Reading a nanobody interface, one substitution at a time

The target is a transcriptional regulator of the BlaI/MecI/CopY family from Thalassobacter, and the sequence shown may be one domain of it. Proteins of this family are typically DNA-binding repressors. The binder is a nanobody, a single antibody domain that usually meets its target through three loops, CDR1, CDR2 and CDR3. Everything here is computed, not measured: a structure prediction model supplies the poses, and its interface score, not a laboratory assay, decides whether a variant is said to gain or lose.

Target sequence: MPTAAKLRALLKAMEEDLGFTDWPEHSKDIYYALQLLSEDGQHASLAELKKHKLTAEIAYPTLFRGLQKLIEEGKIRRVGTARSGLYEVVGDSSSD
Starting binder: EVQLVESGGGLVQAGGSLRLSCVASGITIEGDAMAWYRQPPGNERDWVATIEDEETEYADSVKGRFTVSRDNAKNTLYLQMNSLEPEDTATYYCWDFQEDIWGQGTLVTVSS

Co-folded model of the target and the binder:
Amino acid sequence: MPTAAKLRALLKAMEEDLGFTDWPEHSKDIYYALQLLSEDGQHASLAELKKHKLTAEIAYPTLFRGLQKLIEEGKIRRVGTARSGLYEVVGDSSSD
Amino acid sequence: EVQLVESGGGLVQAGGSLRLSCVASGITIEGDAMAWYRQPPGNERDWVATIEDEETEYADSVKGRFTVSRDNAKNTLYLQMNSLEPEDTATYYCWDFQEDIWGQGTLVTVSS
């Protein structure tokens, strides 16, 4: 079982590879929650983020800001139109 | 062009009630995540309440006193404010998450 210290160091290195250096912690947690929901075949709404263990403690204003930053930086996108209220992670090999 | 216009602010005595309205134009607000914020004099803008679908969430300072709701037929978001306290004095803003647009605000002054 790796120690918490080793897991934290590994995560930090992986976050640098993902381009998350100096990103707000909550914005990264939003990305990870969306990624996990996507792996389960789901598109996530704000309601799903308020229930997810990584993001449930994040207040709505922080969720709003984090989602906007993730969209602006191309890490996530809205599913269909902005009116859907659903989000998904942009794939690592997004083909356009 | 999307616009949000707040109204219903005014001067009220402590213990009183006010109902704020936020009328949207240029979009249909049904299904949007929307929120109320307030900015007390000389302070930063604070989150008050959010509504998404039928789910609502409130700042601890207003729980049990404020109720956010919307009337889709009138394209209007409401904030019912009961048991008002002087600490509730602020300019109240309506915000739509999907469009990232703010209203211009309505002033609420609660006197003791």

The site combines helix residues L46, A47, K50, Y60, P61, F64, L67 and Q68 with strand residues R78 and Y87 and loop residues A59, A82, R83 and G85. It offers greasy and aromatic surface alongside positive charge from K50, R78 and R83. Residues are numbered sequentially along each chain, not by an antibody scheme. The starting binder has no reliable predicted pose, so its contacts are unknown. Each variant below is built on the incumbent, the best design so far, and replaces it only if it ranks better.

What does D100→W do, trading a small acid near the end of CDR3 for a large aromatic? Prediction: computed binding goes down, and the starting design remains the incumbent. Neither version has a trustworthy pose, so there are no contacts to explain the loss.

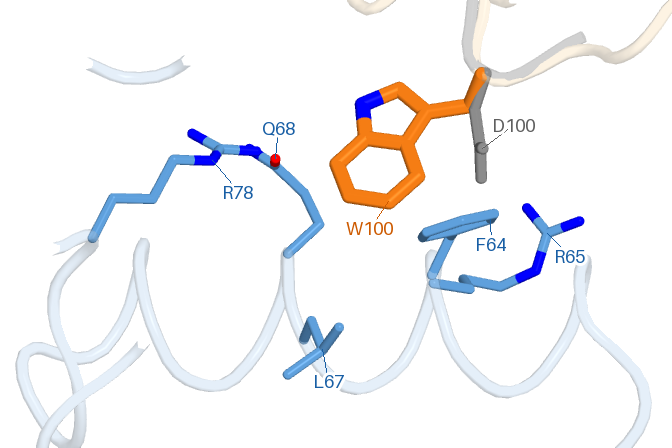
Close-up of D100→W, old side chain gray, new one orange and target residues F64, R65, L67, Q68 and R78 blue, with the old binder laid onto the new pose. Here and below, any dashes link polar atoms that lie close in one sampled model; only those that persist from model to model count as bonds in the text.

What if E57→D + Q98→Y are made together, the first shortening an acid in CDR2 and the second putting an aromatic ring in CDR3? Prediction: the pair is disfavored by the calculation, and the incumbent stays. Again no dependable pose exists before or after, so the drop can't be assigned to either substitution.

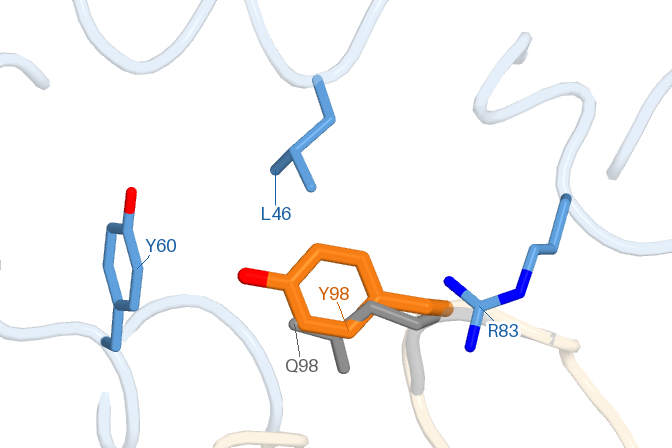
Close-up of Q98→Y with target residues L46, Y60 and R83, the old binder laid onto the new pose.

How does the design respond to A33→V + E52→G, which enlarges a small CDR1 residue and strips a CDR2 acid of its side chain? Prediction: computed binding falls, so nothing is carried forward. The interface is still unresolved in the model, and the two effects can't be told apart.

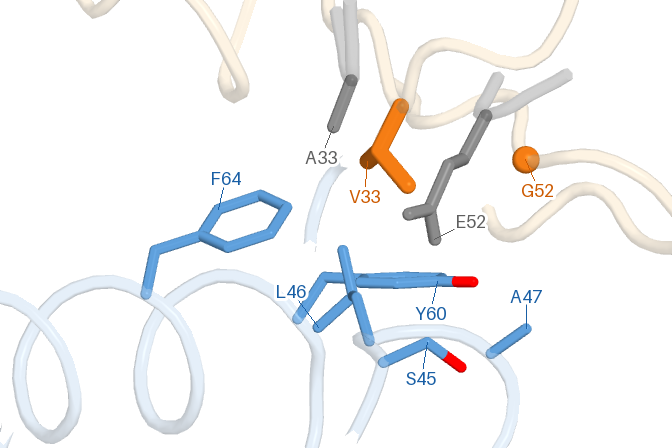
Close-up of A33→V + E52→G with target residues S45, L46, A47, Y60 and F64.

Next come I29→T in CDR1 + W95→V at the start of CDR3. Does exchanging a greasy residue for a more polar one, and a big aromatic for a small aliphatic, help? Prediction: no, the calculation disfavors this variant, and the incumbent is unchanged. Without a credible pose on either side, the contacts offer no reason.

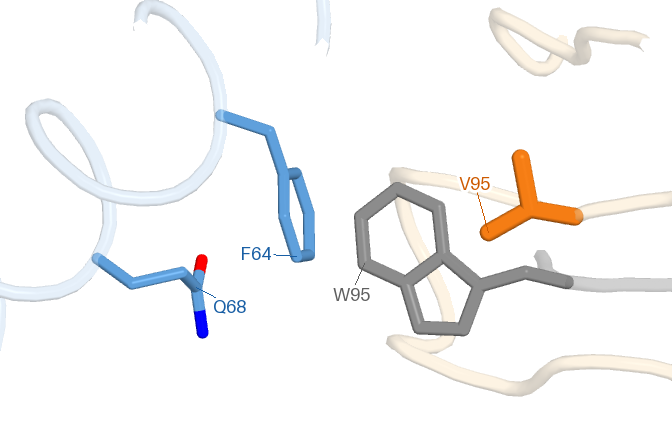
Close-up of W95→V with target residues F64 and Q68.

What follows from A33→L + D100→E, a bulkier side chain in CDR1 and a slightly longer acid in CDR3? Prediction: computed binding goes down once more, and the starting design is kept. The model still gives no firm contacts, so which substitution matters stays open.

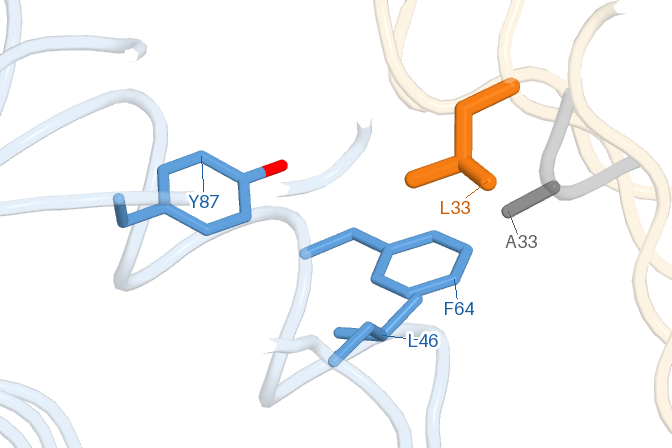
Close-up of A33→L with target residues L46, F64 and Y87.

Can F97→W + Q98→Y, two neighboring aromatic substitutions in CDR3, change the picture? Prediction: computed binding goes up, and this variant becomes the incumbent. A defined interface now appears. The binder's W97 lies against the target's F64, L67, R78 and Y87, hydrogen-bonds to Y87, and makes a further hydrogen bond to R78 through its own backbone; Y98 sits against G85. A likely reason is that broad aromatic rings suit this partly greasy, partly polar surface. The two arrive together, so neither earns the credit alone.

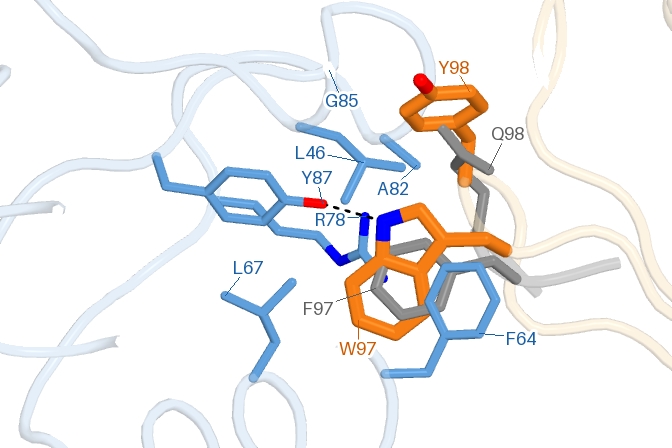
Close-up of F97→W + Q98→Y with target residues L46, F64, L67, R78, A82, G85 and Y87.

With a pose in hand, what do I27→V + A33→H do in CDR1? Prediction: computed binding drops sharply, and the incumbent stands. Before the change, I27 only grazes the target's R83, while A33 nestles against F64. Afterwards neither residue has a reliable contact. The larger, more polar histidine may not fit where alanine did, though the pairing leaves I27→V under suspicion too.

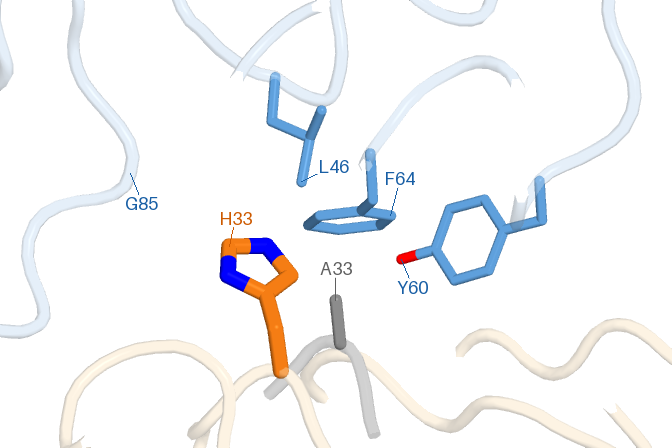
Close-up of A33→H with target residues L46, Y60, F64 and G85.

Is E52→L, a charged CDR2 side chain replaced by a greasy one, worth making? Prediction: yes, it is favored by the calculation and becomes the incumbent. E52 touches the target's L46 and Y60 and hydrogen-bonds to Y60. L52 gives up that bond but covers L46, A47 and Y60, and elsewhere Y98 gains contact with A82 and R83. The inference is that a nonpolar side chain suits this mostly nonpolar patch well enough to outweigh one lost hydrogen bond.

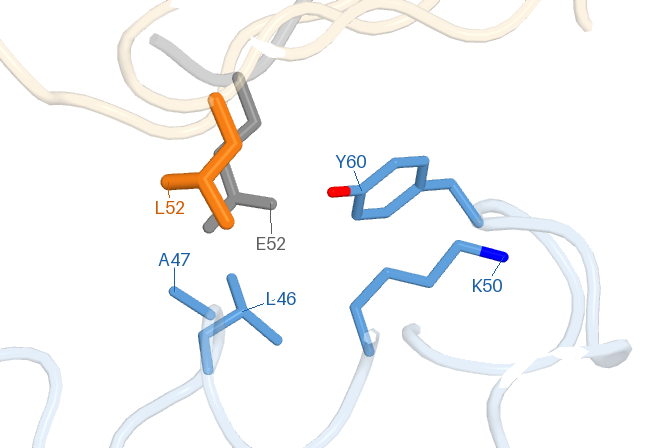
Close-up of E52→L with target residues L46, A47, K50 and Y60.

What becomes of the interface under D32→Q + W95→L, one substitution removing a negative charge from CDR1 and the other an aromatic from CDR3? Prediction: computed binding falls steeply, and the incumbent is retained. D32 had formed a salt bridge with the target's R83, and W95 had rested on F64; the variant has no dependable pose, so both contacts disappear from view. Losing charge pairing and aromatic surface together could plausibly cost this much, but the shares can't be divided.

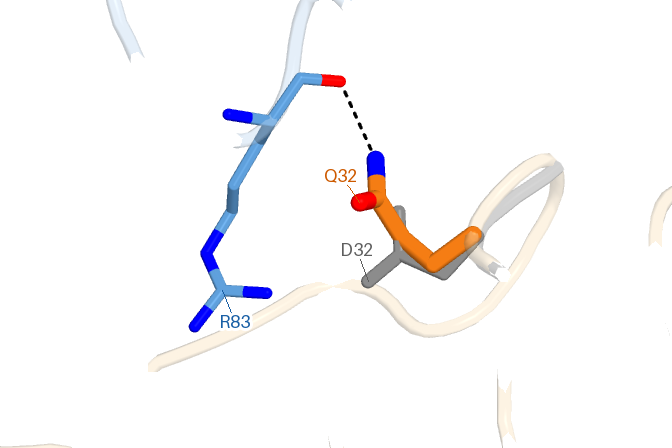
Close-up of D32→Q with target residue R83.

Does T28→D, which adds a negative charge to CDR1 near the target's R83, make a difference? Prediction: hardly any; computed binding is about level, and the incumbent is kept. Residue 28 hydrogen-bonds to R83 through its backbone both before and after. Since the side chain doesn't make that bond, it is reasonable that changing it matters little.

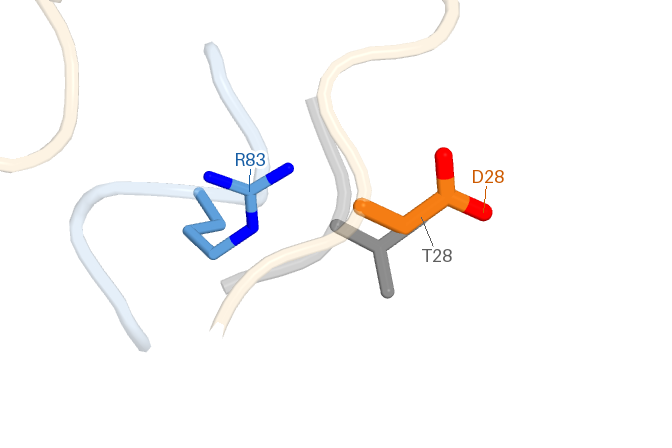
Close-up of T28→D with target residue R83.

And A33→E alone, placing a longer, charged side chain at the CDR1 position that faces F64? Prediction: it is strongly disfavored by the calculation, and the incumbent stays. A33's contact with F64 gives way to no reliable contact at all. Size and charge probably both count against glutamate beside an aromatic ring.

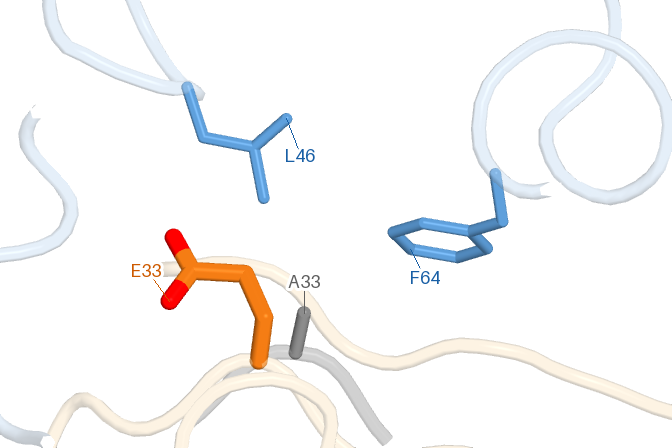
Close-up of A33→E with target residues L46 and F64.

What do D32→G + E55→D do, the first deleting a side chain in CDR1 and the second shortening an acid in CDR2? Prediction: computed binding rises by a large margin, and the variant becomes the incumbent. G32 keeps only a slight touch on the target's R83, where D32 had a salt bridge. D55, however, hydrogen-bonds to Y60 and lies against it, where E55 merely brushed K50 and Y60. I27 now settles on R83, while Y98 lets go of G85. Perhaps the shorter acid simply fits better beside Y60, but the gain belongs to the pair.

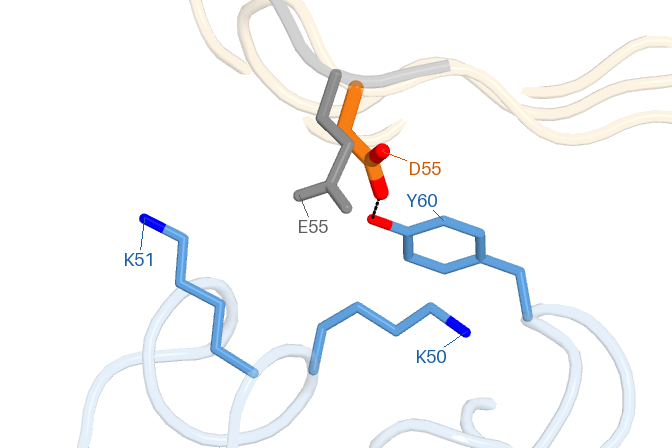
Close-up of E55→D with target residues K50, K51 and Y60.

How does L52→Y + Y98→T fare, in effect moving an aromatic from CDR3 to CDR2? Prediction: computed binding goes down heavily, and the incumbent holds. The listed partners barely explain it: Y52 still meets L46, A47 and Y60, and T98 still meets A82 and R83. The one recorded loss is I27's contact with R83. Threonine offers less surface than tyrosine, which may contribute.

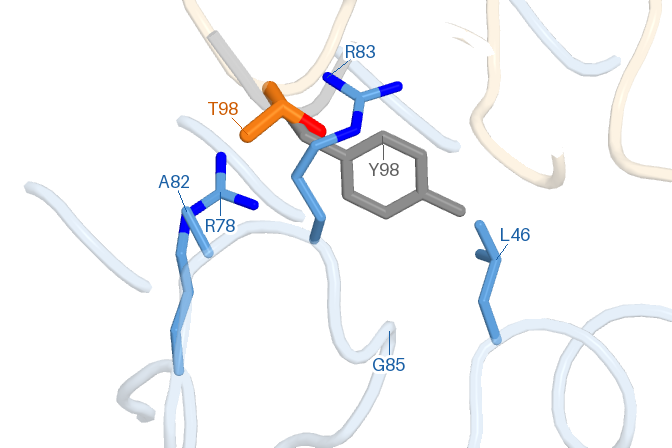
Close-up of Y98→T with target residues L46, R78, A82, R83 and G85.

Would I27→L + D55→Q be tolerated, one a near-identical greasy swap in CDR1 and the other an acid turned into a neutral amide in CDR2? Prediction: it isn't; computed binding falls far below the incumbent, which stays. L27 only skims R83, where I27 had sat firmly. Q55 has faint contact with K50, K51 and Y60, in place of D55's hydrogen bond and close packing on Y60. Weaker contact at both places fits the loss, without showing which matters more.

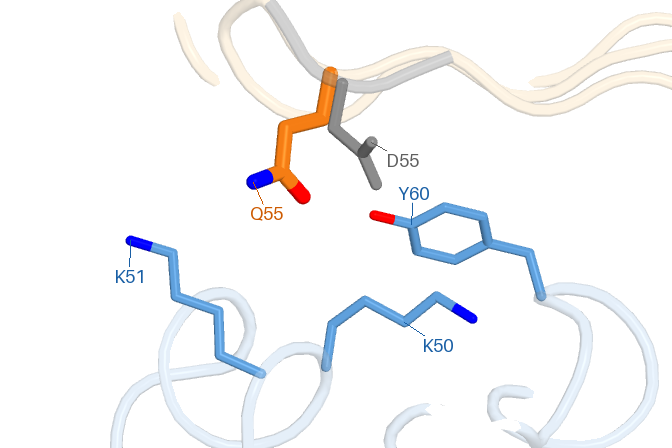
Close-up of D55→Q with target residues K50, K51 and Y60.

If charge is the problem at position 33, does the greasy A33→I do better? Prediction: no, computed binding again sinks by a wide margin, and the incumbent remains. A33's contact with F64 is replaced by no dependable pose. As isoleucine carries no charge, bulk alone looks sufficient to cause trouble here.

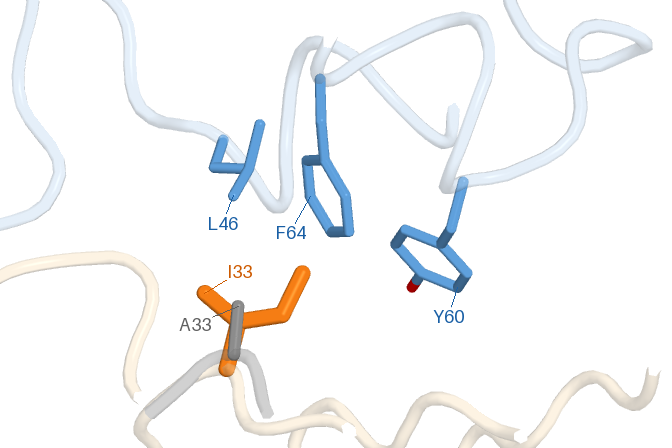
Close-up of A33→I with target residues L46, Y60 and F64.

Finally, what do L52→I + Y98→F do, two substitutions that nearly preserve size and greasiness? Prediction: the pair is strongly disfavored by the calculation, and the incumbent is unchanged. F98 actually reaches more of the target, touching R78, T81, A82 and R83, but I52 loses A47, D55 no longer lies against Y60, and W97 no longer lies against R78. The inference is that a differently shaped CDR2 side chain, a missing tyrosine hydroxyl, or both disturb the fit.

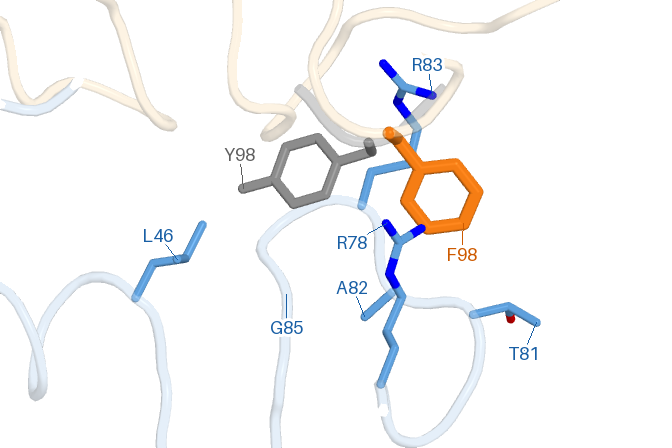
Close-up of Y98→F with target residues L46, R78, T81, A82, R83 and G85.

The overall best is therefore the variant that brought in D32→G + E55→D, on top of E52→L and F97→W + Q98→Y. It ranks far above the starting design, and its predicted interface is confident, though real binding remains unknown.

Final binder: EVQLVESGGGLVQAGGSLRLSCVASGITIEGGAMAWYRQPPGNERDWVATILDEDTEYADSVKGRFTVSRDNAKNTLYLQMNSLEPEDTATYYCWDWYEDIWGQGTLVTVSS

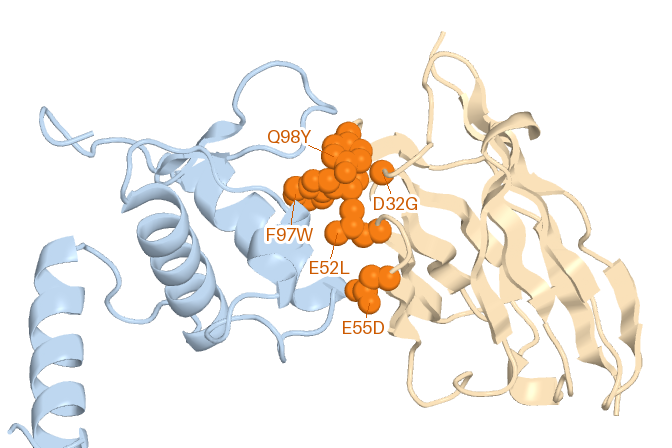
The whole final complex, target pale blue and binder pale orange, with the side chains that differ from the start as orange spheres.

What does this target want from a binder? In CDR3, the predictions favor aromatics: W95 on F64, W97 across F64, L67, R78 and Y87, and Y98 by A82 and R83. The evidence is joint, since W97 was never tested alone, and Y98 ranked worse when it came with E57→D but better when it came with W97. Replacements for W95 lost only in company with other substitutions.

Position 33 gives the clearest lesson: keep it small. Alanine fits against F64, and all five larger residues tried there rank worse, two of them as single substitutions.

In CDR2, leucine at 52 suits L46, A47 and Y60, with its gain over glutamate shown in isolation. Aspartate at 55 is favored beside Y60, though only in paired tests. E57 is worth keeping: it forms a salt bridge with K50 and hydrogen-bonds to the backbone of Y60, and its one replacement lost, again in a pair.

Around R83, D96 supplies a salt bridge, I27 adds greasy contact, and residue 28 contributes through its backbone, so its side chain looks free to vary. The salt bridge from D32 seems dispensable, since the best design lacks it. What the predictions advise against is bulk at 33, and casual exchanges at 52, 55 or 98 even when the new residue looks similar.